A phenylalanine lies on a strand near the C-terminus of the MBL fold metallo-hydrolase from Ktedonobacter sp. SOSP1-52, and three side chains of our 63-residue starting minibinder gathered around it. Every structure and outcome described here was computed, and none was measured.

Target sequence: MPVSSSPNLERAGLDPANIDIVFFTHMHSDHVNGAVREVNGELVLTFPNARYLVRSAEWHRFDNQPESRASVADALNLLEHRIEFAEEGEYIVPGVRVLATPGHTAGHASLLVTAGEERVIILGDIFHSAVQIEHPEWTNSLDSGDPEQAKVTRRQMLQELARPSTTGVATHVANSVFMKVEAAHSGFRLLER

Starting design: MTADEAFERLKRLASEAYDVPVLPPDEEVEGEPRAIIVPEPDGVMIFLLPDGRILIAERRPPR

Predicted complex (target, then binder):
Amino acid sequence: MPVSSSPNLERAGLDPANIDIVFFTHMHSDHVNGAVREVNGELVLTFPNARYLVRSAEWHRFDNQPESRASVADALNLLEHRIEFAEEGEYIVPGVRVLATPGHTAGHASLLVTAGEERVIILGDIFHSAVQIEHPEWTNSLDSGDPEQAKVTRRQMLQELARPSTTGVATHVANSVFMKVEAAHSGFRLLER
Amino acid sequence: MTADEAFERLKRLASEAYDVPVLPPDEEVEGEPRAIIVPEPDGVMIFLLPDGRILIAERRPPR
Repeated sequence: MPVSSSPNLERAGLDPANIDIVFFTHMHSDHVNGAVREVNGELVLTFPNARYLVRSAEWHRFDNQPESRASVADALNLLEHRIEFAEEGEYIVPGVRVLATPGHTAGHASLLVTAGEERVIILGDIFHSAVQIEHPEWTNSLDSGDPEQAKVTRRQMLQELARPSTTGVATHVANSVFMKVEAAHSGFRLLER
Repeated sequence: MTADEAFERLKRLASEAYDVPVLPPDEEVEGEPRAIIVPEPDGVMIFLLPDGRILIAERRPPR
């Protein structure tokens, strides 16, 4: 048995052709790589029948960033006639709304998922480590777009995460991918599960 | 494989991977599945299912 394996679609027998939507929070190569794969030396879209959604500002930032464009050029070429734009406040399906969360990249977006009273926010790369919950002003080179905007976005999103019945989802922040944030006297803190 | 079978396999995949919050559906979704994938680094994918559940699954890279 694999020591640290996690399930994947192919091991479960799931068909990528049945995926309806791929949403990009932003288009750095480490996120885009989840939507492409190599078959017989050719790069193809992993989900052949899906709609591919991103904020227009994210797609178009490559117009002025030739080195960034080069880093994902093959994927952009595959997506050129497939990409659709989803903007702040838009519902991509009922209950799933786009939030503009710029900073990490100019076109970065998150998703707000609501069901009944529950709220879940798919954050993307707003936070890079758990310490940024208490210190949203701390930045590093990973905020390659606009570090000052990224700080503003972190502060705004902490207010949203601290609202009742709200859970954040981020895969690079803490040991748990699901996080709860509460307001404190002069800031915010991560609640341990 | 039918759409229902694909969703049941996806549910089992998520139950094996992470402690996923389950959001009760407002209404049962009929017809075609509405799975949304949000790609993440290291082969991680977030699935948003039409019944309101959110599943976290990893794509294991080749060795």

That phenylalanine was target F178, met by binder V20, P21 and I56. The binder had one helix and four strands, the second of which paired with the backbone of target D20, I21 and F23. This was the first working design, the reference for each mutant until one outranked it.

A17E/E58K ranked worse. Binder A17, in the helix, had no stable contact, and E58, on strand 4, only grazed target S6, P7 and N8. The mutant could not be docked reliably, leaving it unclear whether the added charge or the reversed one mattered.

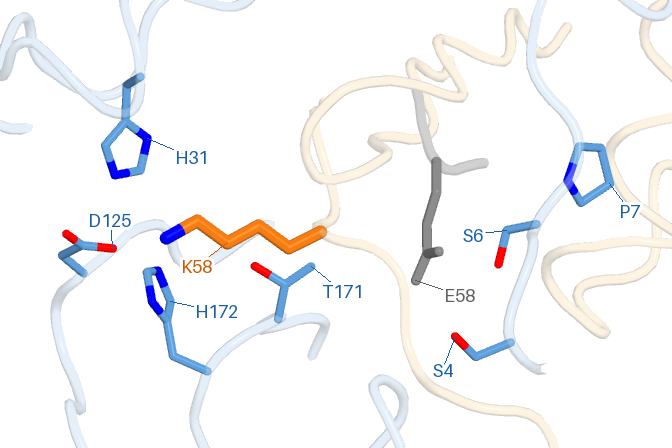
E58K on the earlier design's pose near target S6, P7 and T171, with the old side chain gray, the new one orange and target residues blue. These views use one predicted model apiece and draw its polar contacts as dashes; the text counts only contacts that most of the models share.

L13N/L23E/E40L was predicted to bind more weakly. Binder L13 had rested on target N8 and A12, and L23 on A115, E118 and V120. The loop residue E40 had hydrogen-bonded to target T171, despite lying near the like-charged D125. No dependable pose emerged, perhaps because two greasy contacts turned polar while a hydrogen bond was removed.

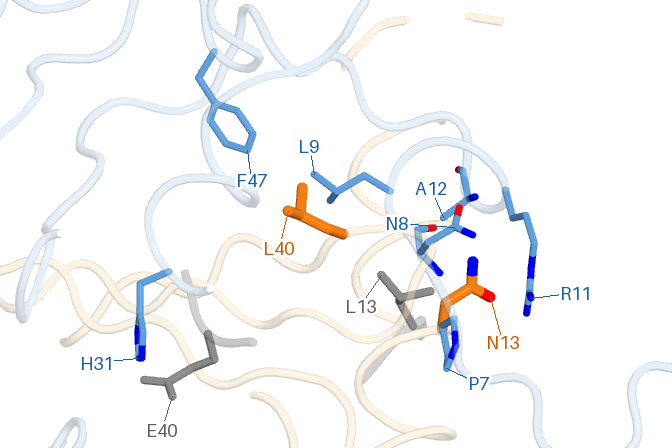
E40L and L13N on the earlier design's pose, with target N8, A12 and H31.

L13I/L23F/M45L left the ranking about where it was. The binder docked differently, and all three positions lost their contacts, including those of M45 with target G34 and F47. The side chains stayed hydrophobic, but the contacts don't explain the tie. The starting design was kept.

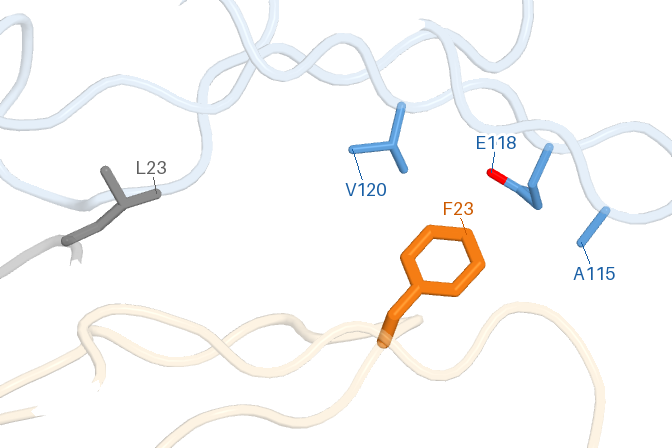
L23F with target A115, E118 and V120, the old binder laid onto the new pose.

With D19L/E40M, the ranking fell. Binder D19, on strand 1, had just brushed target F178, and methionine could not replace E40's hydrogen bond to target T171. Trading two acids for hydrophobic residues left no clear pose, and either trade could have been responsible.

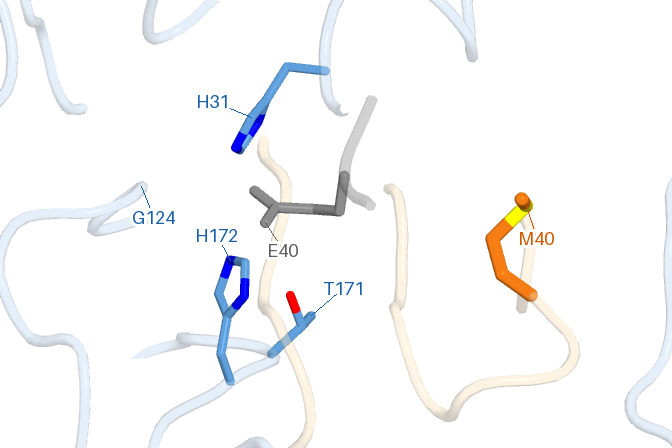
E40M on the earlier design's pose, near target H31, T171 and H172.

V38I/I56L/R60N ranked far worse. Binder V38 had sat against target I122 and I56 against V177 and F178, while R60 skimmed S4 to S6. The mutant found no convincing placement. An extra methylene or a shifted branch may be enough to upset packing between strands, though neither was tested alone.

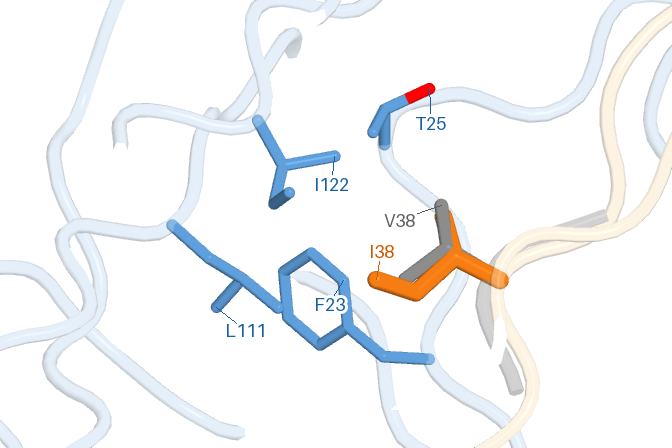
V38I among target F23, T25, L111 and I122.

D42G/E58L was predicted to bind more tightly and became the working design. Binder position 42, in a loop, had no lasting contact before or after. As the pose shifted, L58 settled on target V177 and F178, while binder L48 lost target V96. Leucine suits that nonpolar pair better than glutamate, although glycine may also have eased the loop's turn.

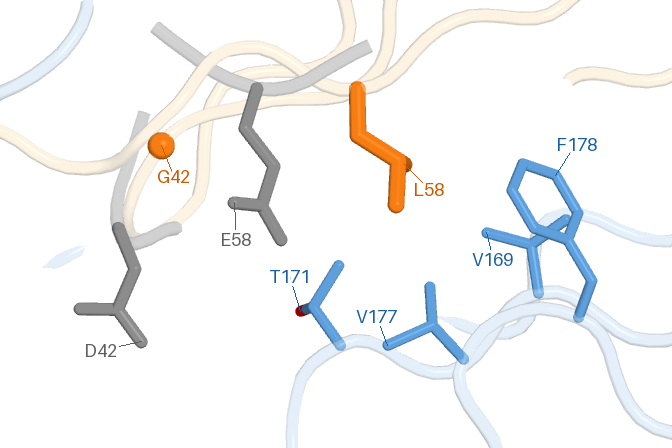
E58L and D42G with target V177 and F178, the old binder laid onto the new pose.

A3I/Y18H/P39F dropped far down the ranking. Binder A3 had been off the interface, and Y18 had leaned on target F178. P39 had nestled against target V22, F24 and G34, its backbone hydrogen-bonded to H31. With no reliable pose, one can only suspect that phenylalanine was too bulky there, or that the loop needed proline's rigidity.

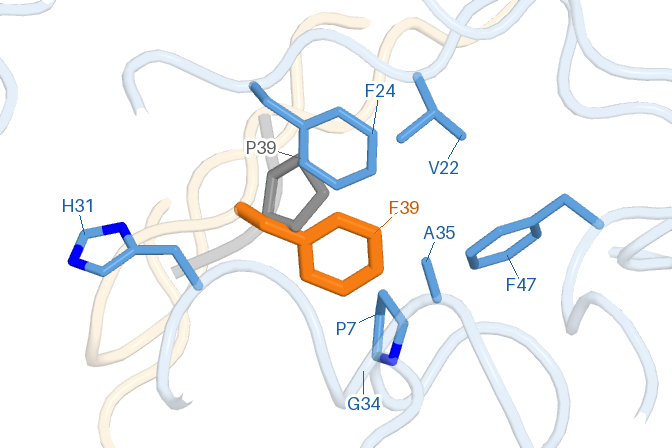
P39F beside target V22, F24, H31 and G34.

For L23Q/P33W/V44I, predicted binding was much weaker. Binder L23 and P33 had no persistent contacts in the working design, while V44, on strand 3, met target I122. The mutant's position was uncertain. Crowding at I122 or the loss of a loop proline might account for that.

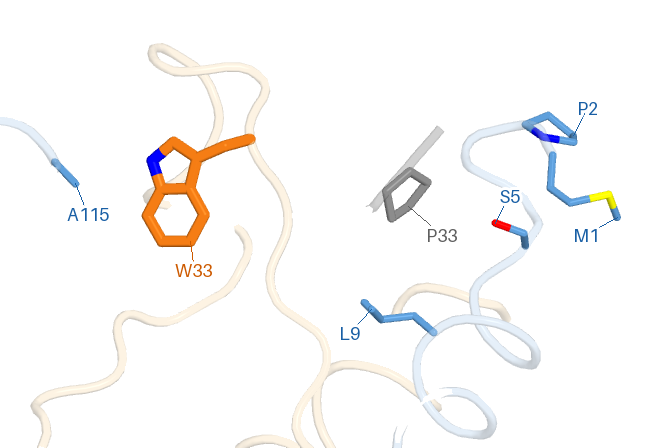
P33W on the earlier design's pose, with target M1, P2 and A115.

G43E/L49R ranked worse. The new binder E43 reached target S5 from a loop that had made no contact there, and position 49 stayed out of contact. Binder L10 picked up target A12, but E40 lost its packing on T171 and L58 slipped off F178. Those losses may have outweighed the gains.

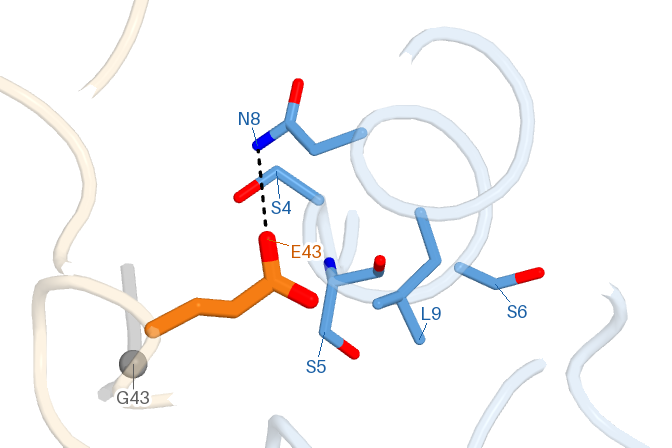
G43E near target S4, S5 and N8.

Weaker binding was predicted for I36T/E40A/P50A. Binder I36 had anchored strand 2 against target I21, I92 and V93. In the mutant's different pose, T36 lay on target V177 and F178 instead. Binder A40 gave up target H31 and T171, and the backbone of the previously uninvolved position 50 bonded to T171 and H172. A small polar threonine may have been too little to hold the original hydrophobic patch.

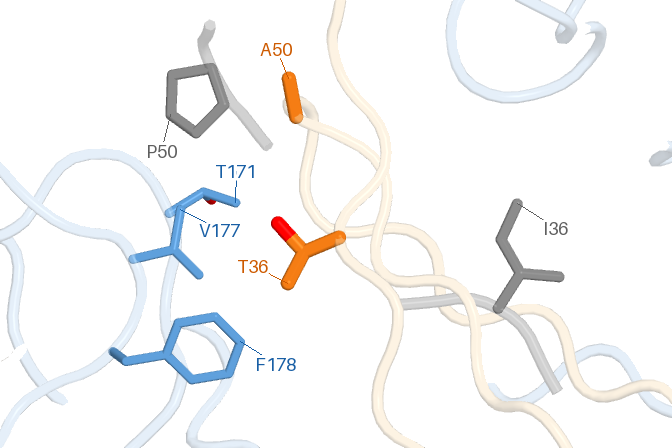
I36T and P50A with target T171, V177 and F178, the old binder laid onto the new pose.

L23R/M45I/I56F ranked much worse. Of the three binder positions, only I56 had been steadily engaged, with target V113 and F178. The mutant had no trustworthy pose. As with the earlier leucine, a change of shape at 56 was a plausible cause but was not isolated.

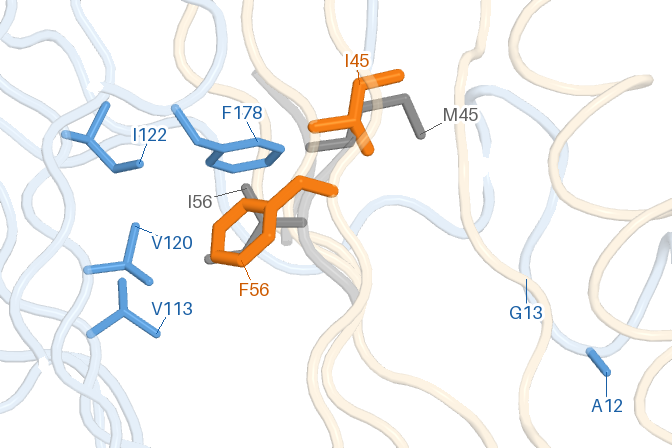
I56F and M45I, with target A12, V113, V120 and F178.

Y18F/D19E was predicted to bind more weakly. Binder residue 18 stayed on target F178 without its hydroxyl, residue 19 still had no stable partner, and I56 gained target I122. These contacts offer no explanation for the drop.

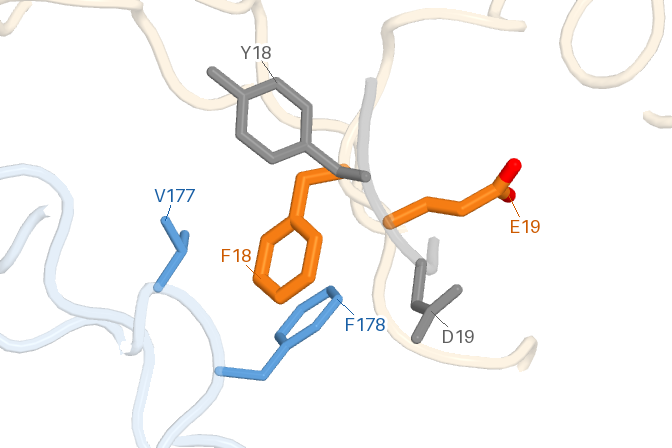
Y18F and D19E beside target V177 and F178.

V29N/G43E/L58K ranked better and took over as the working design. Two binder loop positions came into play: N29 touched target P94 and hydrogen-bonded to the backbone of G95 and T114, and E43 bonded to the backbone of N8. K58 left target F178 but lay along V169, T171 and V177 and hydrogen-bonded to T171, using both its greasy stem and its polar tip.

The pose shifted too. Binder D19 gained target S176 and F178, and Y18 gained N8. Binder V38 lost target I122, and E40 no longer packed on T171 or sat close to D125, which may have relieved repulsion. Both E43 and K58 had appeared in weaker mutants, so their value seemed to depend on context.

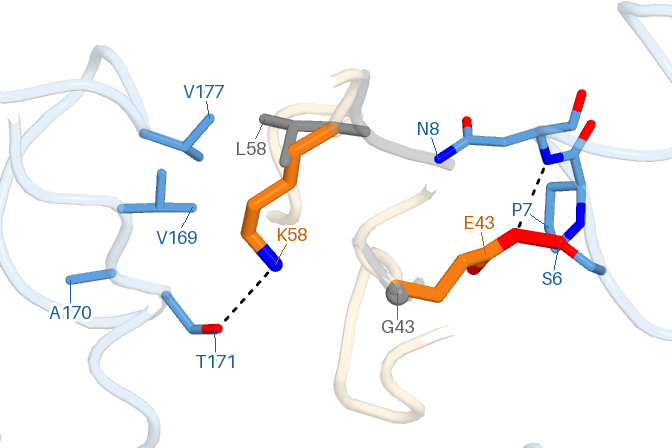
L58K and G43E, with target N8, V169, T171 and V177.

A17E/V20L fell far behind in the ranking. Binder E17, like the alanine, made no stable contact, and L20 lost valine's faint touch on target F178. The binder shifted, pulling its Y18 off target N8, I36 off I92 and P41 off D30. The damage thus appeared away from the mutated sites.

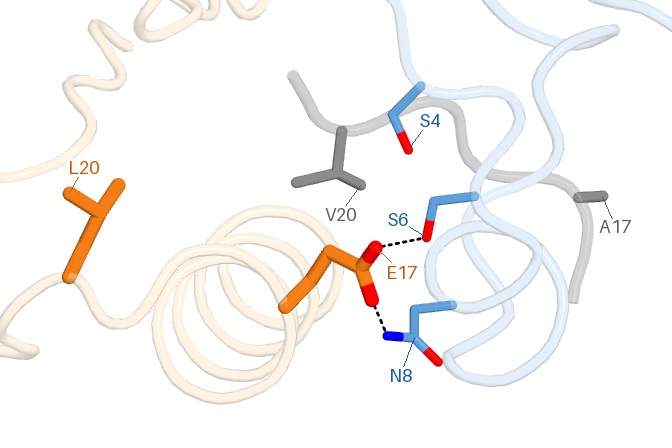
A17E and V20L near target S4, S6 and N8, the old binder laid onto the new pose.

A17E/D19E/V20L was also predicted to bind far more weakly. Binder D19 had hydrogen-bonded to target S176 and rested on F178. Lengthening it did not rescue the other two mutations, and no pose could be assigned with confidence.

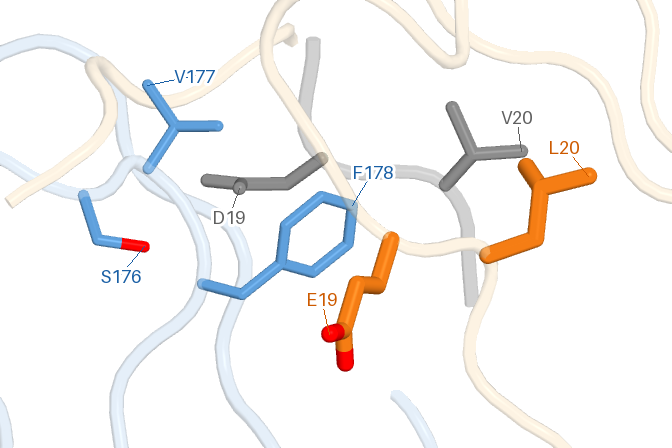
D19E and V20L on the earlier design's pose, by target S176, V177 and F178.

D19E/V20L/P21I ranked better and became the working design. Binder E19 kept target S176 and F178 and added V177, while L20 only grazed F178. Where proline had met only F178, binder I21 also reached target V120 and T167, as a larger, strand-friendly side chain might. Elsewhere, binder Y18 lost target N8, L23 lost V113 and I56 lost F178. The previous mutant shared two of these mutations, so the difference came from adding P21I, keeping A17, or both.

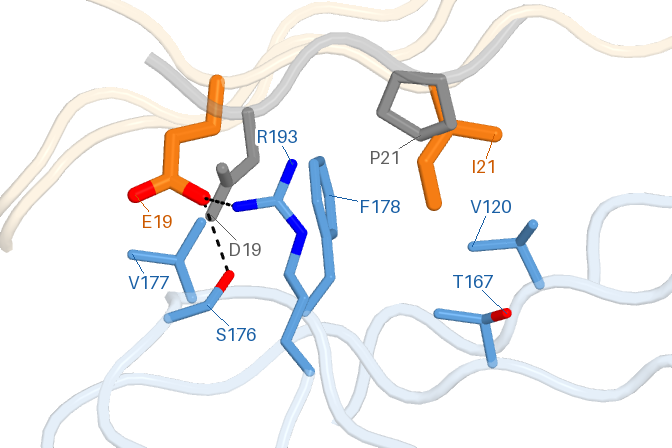
D19E and P21I with target V120, T167, S176, V177 and F178.

That mutant was the best overall, ranking far above the start with a confidently predicted interface. It carried D19E/V20L/P21I/V29N/D42G/G43E/E58K.

Final design: MTADEAFERLKRLASEAYELIVLPPDEENEGEPRAIIVPEPGEVMIFLLPDGRILIAKRRPPR

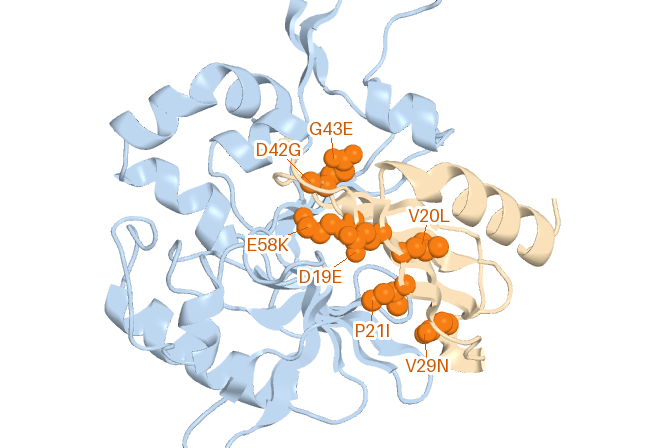
The final complex, with the target pale blue, the binder pale orange and side chains that differ from the start as orange spheres.

The predictions favor a binder that pairs a strand with target D20 to F23 and covers the surrounding hydrophobic surface. Binder A35 and I37 supplied the pairing, I36 met target I21, I92 and V93, and P39 fitted against V22 and F24. Aliphatic side chains suited the other target strands, with binder V44 on I122, I54 and I56 on V113, and I21 across V120, T167 and F178.

At the edges, the predictions favor polar groups with a partner in reach: an asparagine at binder 29 for the backbone of target G95 and T114, an acid at 19 for S176, and a lysine at 58 that lies on V177 while bonding to T171.

They argue against glutamate at binder 17, nonpolar replacements for E40, a polar residue at 36, a bulky one at 39, and reshaping V38, V44 or I56. Each of these was tested only alongside other mutations, so the warnings remain tentative.